Biochemist: Which surface does this antibody Fv cover on its target, 7,8-dihydroneopterin aldolase from Gammaproteobacteria?

The target: MLDIVSVKGLKVSTTIGILDWEKEILQPLVIDLDMYHSCQEAAVTGNIYDALDYAAVSESVRTLLQGSAWGLIETVAEDVAKHIMERFNVRGMTICVKKPTAVAEAEYVSVTITRGVVSA

The starting design: VH: EVKLQESGPSLVKPSQTLSLTCSVTGDSITKRSWSWIRQFPGNRLEYMGFVSKSGSPYYNPSLKSRISITRDTSKNQYYLDLNSVTTEDTAVYYCANFLMEYWGQGTTVTVSS VL: DIELTQSPATLSVTPGNSVSISCRASQSHNDWWWLLLIFWYQQKSHESPRLLIKYGSQLQSGIPSRFSGSGSGTDFTLSINSVETEDLAVYFCQQPLHGTFTFGGGTKLEIK

Structure prediction before any mutation:
């Protein structure tokens, strides 16, 4: 059984969209992360180095998204998930990428994916 | 340095088509998207639309049936046509790039019989 | 459609003092998105508008640092620290949501 470390509502402005004009403007994305991780070792030892560093994860995601121009939120979701799992040794995770500016009549359009091991 | 200059008639009669030209210097028109904005008496600004760097136009829905924005890449110019004008279309008309970082000086158009 | 409401309509200030101009977006979803989209413009008499602030808080090149932008929820603010006589102008907020741009009604800054 894996515990979940979550970052909800992570806001990042980047270039996102396939339309020509979207490539000329920054738009916000909202990222929800659920990372499947064992919390037991950090809780027992009190050692910060045994815990998942969600501040570092958050900054790494911001840097990744702001370092490129993006087309589809599906691609963002896949690349962010791969990045987190590889860089932070996260066994499995769920990510939701929300694009609030996508459809005028909607609060947002989103994609949610789950990758890796989500149960022990 | 990007510069924009509007040109066209200053007086147009009701029901006619208002046609304006924006001449762009200092950059190729194909590298950016380009906008038309107007300012009514009393200072209210209205975004009219743009032509994308691939040549596709996008219009403010309030104007969609009357407006056309086109370009001529060989002349490095883009154009506004506004059909069936009324006295309510009297305004200062500006050209600008998509993010409105560079503005023309504006041209005053009066619609009057 | 998103409407932008600016307040006050007119503001008078003594040079050297600071002022804030408010812009409120009408909308029914998450608060912070509007800060990232709000642009601010200055228009002096007989001139074209000039871009001051992009994306809520990014100062445009060549604009004095006494100008700053901030916001929370649907409420956005242009601040001018130590107002100078050259700041006499009308100030507009603007957002480009959905590929169309919506402007506020403007705030006239008068210098005493």
């Amino acid at each position: 059984m894996l515990d979940i470390v979550s970052v909800k509502g992570l806001k990042v402005s980047t270039t996102i969209g396939i339309l020509d004009w979207e490539k000329e403007i920054l738009q916000p994305l909202v990222i929800d992360l659920d990372m499947y991780h064992s919390c037991q070792e950090a809780a027992v030892t009190g050692n910060i180095y045994d815990a998942l560093d969600y501040a570092a994860v958050s900054e790494s995601v911001r840097t990744l998204l702001q370092g490129s121009a993006w087309g589809l939120i599906e691609t963002v979701a896949e690349d962010v998930a791969k990045h987190i799992m590889e860089r932070f040794n996260v066994r499995g995770m769920t990510i939701c990428v929300k694009k609030p500016t996508a459809v005028a009549e909607a609060e947002y359009v989103s994609v949610t994916i789950t990758r890796g091991v989500v149960s022990a | 340095e990007v510069k924009l200059q509007e040109s066209g008639p200053s007086l147009v009669k009701p029901s006619q088509t208002l046609s304006l030209t924006c001449s762009v210097t200092g950059d190729s028109i194909t590298k950016r998207s380009w906008s038309w904005i107007r300012q009514f008496p009393g200072n209210r600004l209205e975004y009219m639309g743009f032509v994308s760097k691939s040549g596709s136009p996008y219009y403010n829905p309030s104007l969609k049936s009357r407006i056309s924005i086109t370009r001529d890449t060989s002349k490095n110019q883009y154009y506004l046509d506004l059909n069936s004008v009324t006295t309510e279309d009297t305004a200062v008309y500006y050209c600008a790039n998509f993010l409105m970082e560079y503005w023309g000086q504006g041209t005053t158009v009066t619609v009057s019989s | 459609d998103i409407e932008l409401t600016q307040s006050p309509a007119t503001l008078s200030v003594t040079p050297g003092n600071s002022v804030s101009i408010s812009c409120r977006a009408s909308q029914s979803h998450n608060d912070w998105w509007w800060l990232l989209l709000i642009f601010w413009y200055q228009q002096k008499s007989h001139e074209s508008p000039r871009l001051l602030i992009k994306y809520g808080s990014q100062l445009q090149s060549g604009i004095p640092s006494r100008f700053s932008g901030s916001g929370s929820g649907t409420d956005f603010t242009l601040s001018i620290n130590s107002v100078e006589t050259e700041d006499l102008a009308v100030y507009f907020c603007q957002q480009p949501l959905h590929g169309t741009f919506t402007f506020g009604g403007g705030t006239k800054l008068e210098i005493k």

Structural biologist: It covers a short helix bearing Asp20, Trp21 and Glu24, the following stretch through Ile25 and Pro28, and the loop around Pro100. Numbering is sequential along each chain, and antibody residues are always marked heavy or light. Every verdict on binding here comes from computed structures, with nothing measured.

Biochemist: Take light P96V. In CDR-L3, the proline rests against the target's Ile25.

Structural biologist: That replacement is predicted to boost binding, and the mutant becomes the incumbent, our best design so far. Valine keeps the same contact; its branched side chain may suit the hydrophobic isoleucine better.

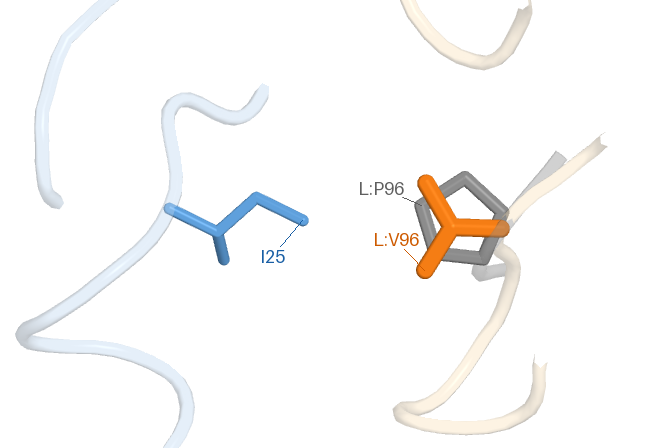
Light P96V beside Ile25, with the old side chain gray, the new one orange and target residues blue. Only one of the repeated predictions is pictured each time, with dashes for its possible hydrogen bonds; the text goes by what most predictions agree on, which may be fewer bonds.

Biochemist: What about heavy K53R and S54Y with light G99D? Heavy Lys53 grazes Lys23 and Glu24, heavy Ser54 hydrogen-bonds to Asp20, and light Gly99 skims Trp21.

Structural biologist: This is a poorer predicted binder, so the incumbent stays. The new residues lie against Glu24, Asp20 and Trp21 respectively, but the serine's hydrogen bond is gone, which may outweigh the added contact.

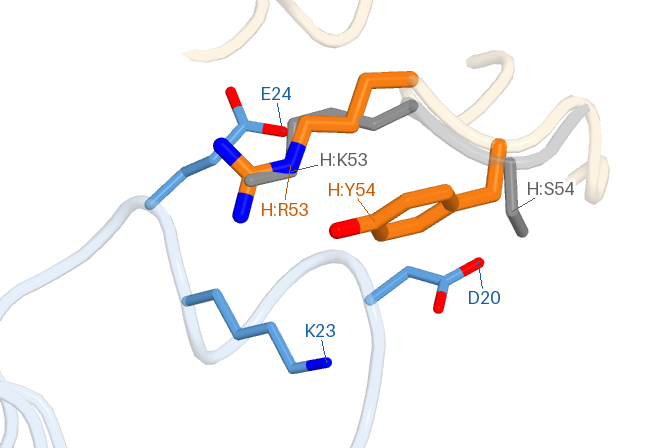
Heavy S54Y and K53R near Asp20, Lys23 and Glu24.

Biochemist: And heavy S33R and L99M with light L36T and G99N? Heavy Ser33 hydrogen-bonds to Glu24, heavy Leu99 touches Ile25, light Leu36 meets Ser13 and Pro28, and light Gly99 skims Trp21.

Structural biologist: Together they are predicted to diminish binding. Arginine forms salt bridges with Asp20 and Glu24, methionine moves to Glu24, and asparagine hydrogen-bonds to Trp21. However, the pose shifts, threonine finds no steady partner, and heavy Ser52 and Ser54 release Asp20. The new bonds apparently cannot repay those losses.

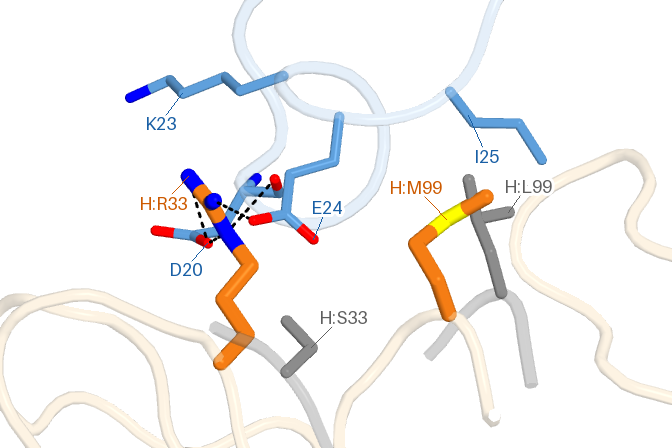
Heavy S33R and L99M with Asp20, Lys23, Glu24 and Ile25.

Biochemist: How does heavy S33H fare alone? The serine bonds to Glu24 through both backbone and side chain.

Structural biologist: It is predicted to be damaging. Histidine keeps the backbone bond and adds one to Asp20's backbone, but the lost hydroxyl bond to Glu24 may matter more in this setting.

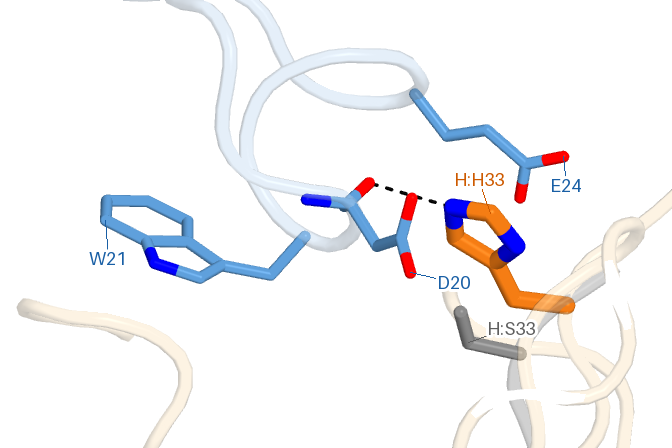
Heavy S33H beside Asp20, Trp21 and Glu24.

Biochemist: Consider heavy S52K and Y58S with light L97I. The old residues hydrogen-bond to Asp20, lean on Trp21 and touch Thr101, respectively.

Structural biologist: Predicted binding falls sharply, and no reliable complex emerges. Removing a hydroxyl and an aromatic ring from the helix contacts could be responsible, though the three replacements cannot be separated.

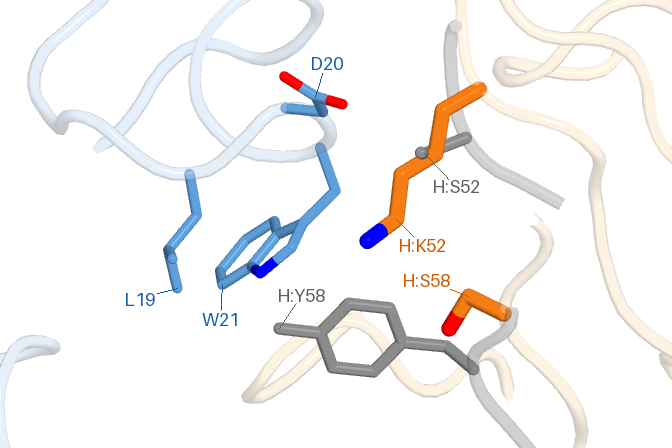
Heavy S52K and Y58S near Leu19, Asp20 and Trp21.

Biochemist: What of heavy R32Y and L99E with light Y55Q? Heavy Arg32 brushes Glu24, while heavy Leu99 and light Tyr55 contact Ile25. The tyrosine also touches Leu26 and hydrogen-bonds to its backbone.

Structural biologist: This is a far poorer predicted binder, with its placement uncertain. Ile25 probably dislikes exchanging hydrophobic neighbors for charged and polar ones.

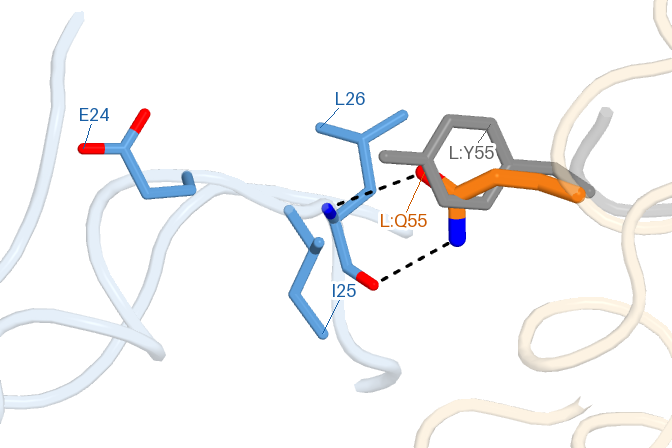
Light Y55Q with Glu24, Ile25 and Leu26.

Biochemist: Now heavy K31S and S33H with light L36F and L37F. Heavy Lys31 has no steady contact, heavy Ser33 bonds to Glu24, light Leu36 meets Ser13 and Pro28, and light Leu37 hardly reaches Thr101.

Structural biologist: The combination is predicted to be advantageous and becomes the incumbent. Light Phe36 spans Ser13, Leu26, Gln27 and Pro28; light Phe37 covers Ile25, Gln27, Pro28 and Thr101. Heavy Ser31 only grazes Glu24, histidine again bonds to Asp20's backbone, and heavy Lys53 gains a salt bridge to Glu24, although heavy Ser52 and Ser54 lose their bonds to Asp20. Since histidine alone was unfavorable, the rings' broad coverage is the likeliest explanation.

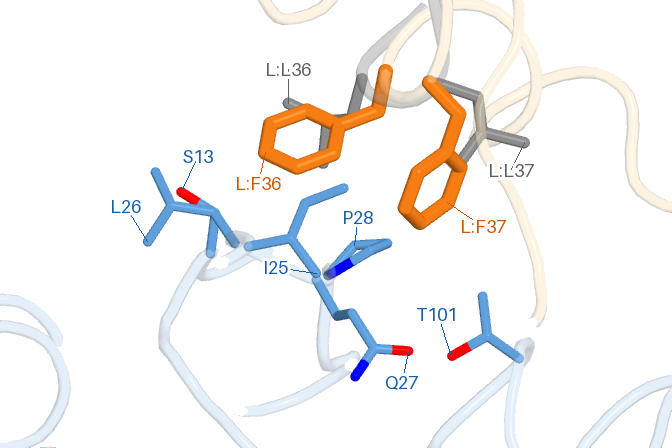
Light L36F and L37F with Ser13, Ile25, Leu26, Gln27, Pro28 and Thr101.

Biochemist: Suppose light F36P and F37Y alter those rings around Pro28, while heavy R32S removes a glancing contact with Glu24.

Structural biologist: That is predicted to diminish binding severely, leaving no trustworthy pose. Proline gives up a broad surface and constrains the backbone, and tyrosine's hydroxyl may lack room; either could contribute.

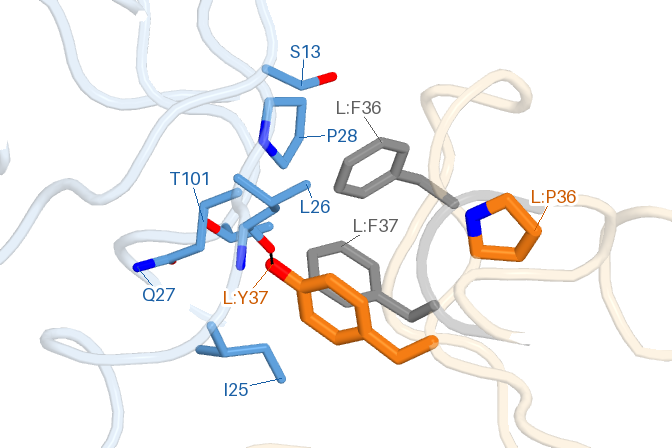
Light F37Y and F36P with Ser13, Ile25, Leu26, Gln27, Pro28 and Thr101.

Biochemist: How about heavy S54K and F98R with light G99Y? Heavy Phe98 sits against Trp21 and Glu24, while the serine and glycine just brush Asp20 and Trp21, respectively.

Structural biologist: The set is predicted to be highly damaging, and the docking is unresolved. Positive charge might seem suited to this acidic helix, but probably cannot substitute for a ring beside Trp21.

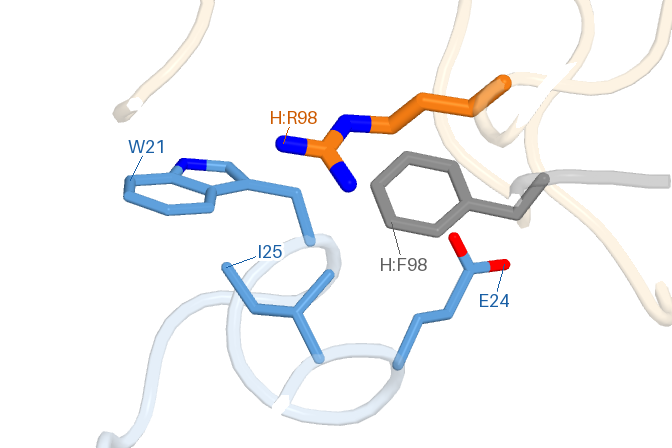
Heavy F98R near Trp21, Glu24 and Ile25.

Biochemist: And heavy S54E and S56N with light H98R? Both serines graze Asp20. The histidine touches Trp21 and Ala104 and hydrogen-bonds to Thr101's backbone.

Structural biologist: This better predicted binder takes over as incumbent. Glutamate forms a salt bridge with Lys23, despite lying near the like-charged Asp20. Asparagine hydrogen-bonds to Asp20, joined by heavy Ser52 and Tyr58, while arginine preserves the histidine's contacts. The richer polar network plausibly explains the gain.

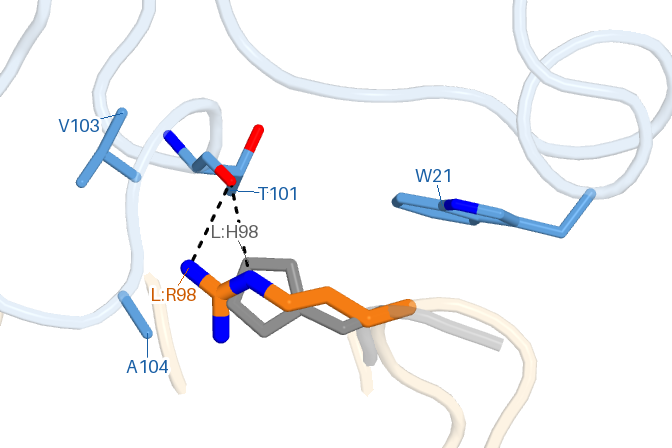
Light H98R with Trp21, Thr101, Val103 and Ala104.

Biochemist: Take light W33V, V96P and R98K. The tryptophan covers Pro100 and Thr101, the valine touches Ile25, and the arginine links Trp21, Thr101 and Ala104.

Structural biologist: Predicted binding declines. Of those partners, the new valine keeps only Pro100 and lysine only Trp21, so the hold on the loop seems looser. Proline still meets Ile25, but was the less favored residue earlier.

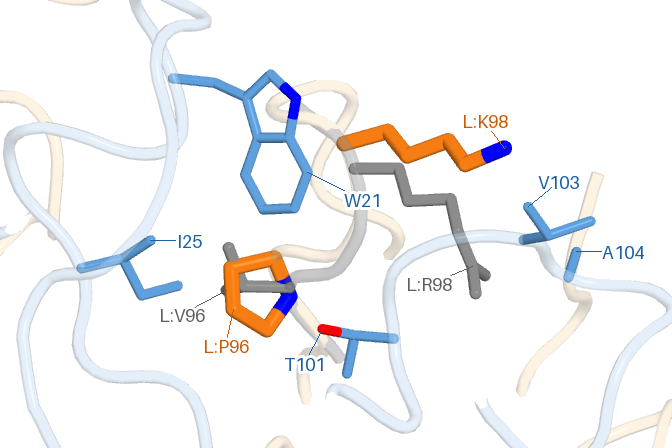
Light R98K and V96P with Trp21, Ile25, Thr101, Val103 and Ala104.

Biochemist: What happens with heavy S31D and L99A plus light Y55H? The serine skims Glu24, leucine and tyrosine contact Ile25, and tyrosine bonds to Leu26's backbone.

Structural biologist: They are predicted to diminish binding greatly. Aspartate still skims Glu24, alanine loses Ile25, and histidine touches Ile25 and Leu26 without the hydrogen bond. Heavy Ser52 and Asn56 also release Asp20, suggesting the disturbance spreads.

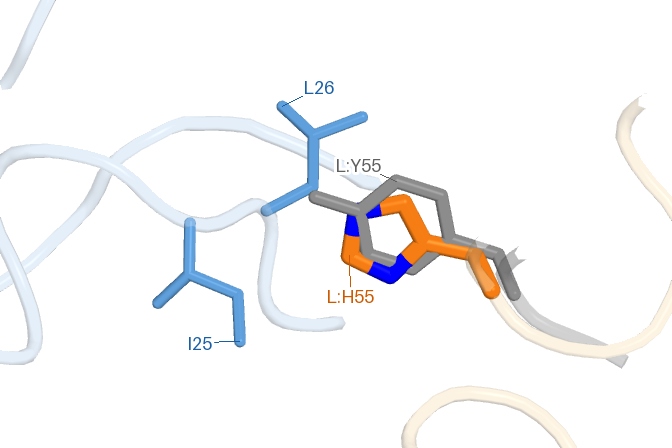
Light Y55H beside Ile25 and Leu26.

Biochemist: And light Y55W alone, at that same contact with Ile25 and Leu26?

Structural biologist: It is a much poorer predicted binder, with no dependable pose. Aromatic character evidently is insufficient: tyrosine's size and hydroxyl probably both matter, consistent with the glutamine and histidine mutants.

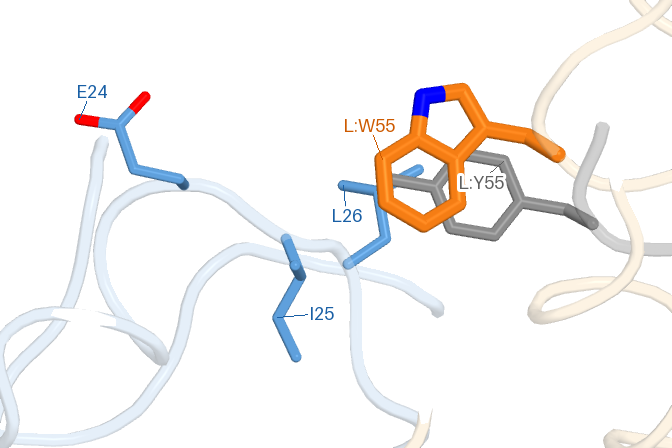
Light Y55W with Glu24, Ile25 and Leu26.

Biochemist: Consider heavy H33S and E54S with light W33Y and R98H. The heavy pair engages Asp20, Lys23 and Glu24; the light pair touches Trp21, Pro100, Thr101 and Ala104.

Structural biologist: These are predicted to be very damaging. The serines hydrogen-bond to Glu24 and Asp20, but the salt bridges to Lys23 and Glu24 disappear. Tyrosine keeps only Pro100, and histidine holds the loop without Trp21. The losses probably add up.

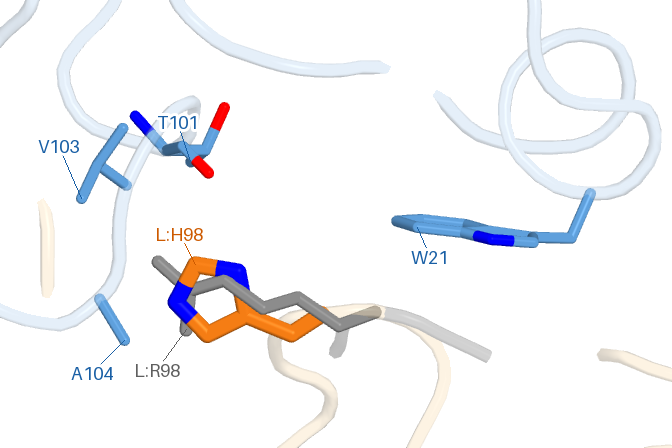
Light R98H with Trp21, Thr101, Val103 and Ala104.

Biochemist: What about heavy F98H with light W32D and W33Y? Heavy Phe98 contacts Trp21 and Glu24; light Trp32 covers Lys11, Pro28 and Val30; light Trp33 covers Pro100 and Thr101.

Structural biologist: Predicted binding drops steeply. Histidine merely grazes its partners, aspartate makes no steady contact, and tyrosine meets Pro28 and Pro100. Hydrogen bonds to Asp20 are lost too. Smaller, more polar residues likely leave these surfaces poorly covered.

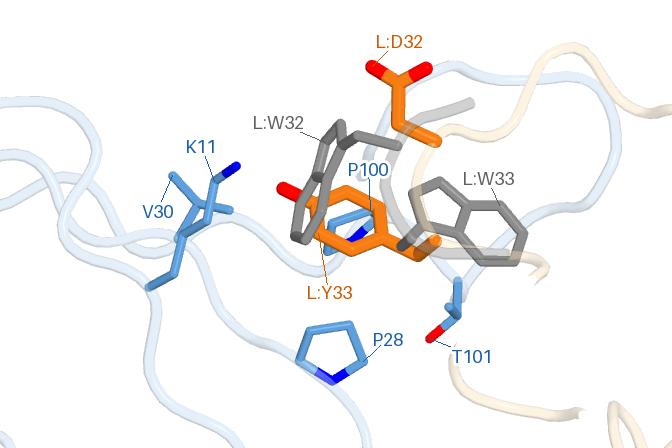
Light W33Y and W32D with Lys11, Pro28, Val30, Pro100 and Thr101.

Biochemist: Which design comes out best, then?

Structural biologist: The incumbent carrying heavy K31S, S33H, S54E and S56N with light L36F, L37F, P96V and H98R. It is a far better predicted binder than the start, with a confidently modelled interface.

Its sequence: VH: EVKLQESGPSLVKPSQTLSLTCSVTGDSITSRHWSWIRQFPGNRLEYMGFVSKEGNPYYNPSLKSRISITRDTSKNQYYLDLNSVTTEDTAVYYCANFLMEYWGQGTTVTVSS VL: DIELTQSPATLSVTPGNSVSISCRASQSHNDWWWLFFIFWYQQKSHESPRLLIKYGSQLQSGIPSRFSGSGSGTDFTLSINSVETEDLAVYFCQQVLRGTFTFGGGTKLEIK

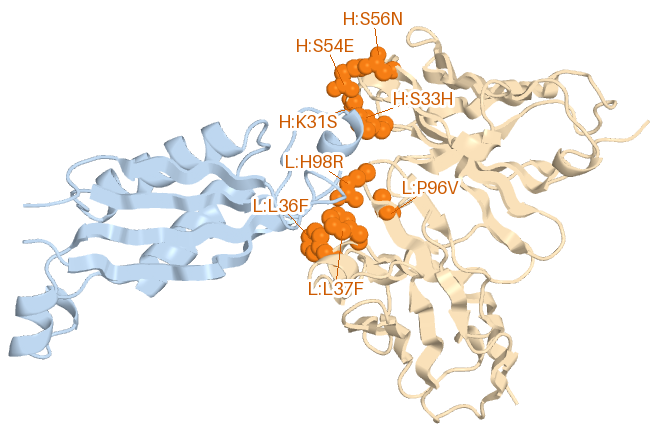
The final complex, with the target pale blue, the binder pale orange and side chains that differ from the start as orange spheres.

Biochemist: What does this target want from a binder?

Structural biologist: The predictions favor hydrophobic coverage beside a polar network. Around Ile25, Leu26 and Pro28, they favor light Tyr55 with its hydrogen bond, light Phe36, Phe37 and Val96, and heavy Leu99. Light Trp32 and Trp33 cover the strand and loop, while heavy Phe50 and Phe98 and light Arg98 meet Trp21. Asp20 suits hydrogen-bond donors at heavy 33, 52, 56 and 58, and Lys23 and Glu24 pair with heavy Glu54 and Lys53.

They disfavor replacing light Tyr55, shrinking the aromatic contacts, or putting charge in place of hydrophobic side chains. Only light Val96 shows a gain in isolation, and most other preferences are inferred from grouped replacements.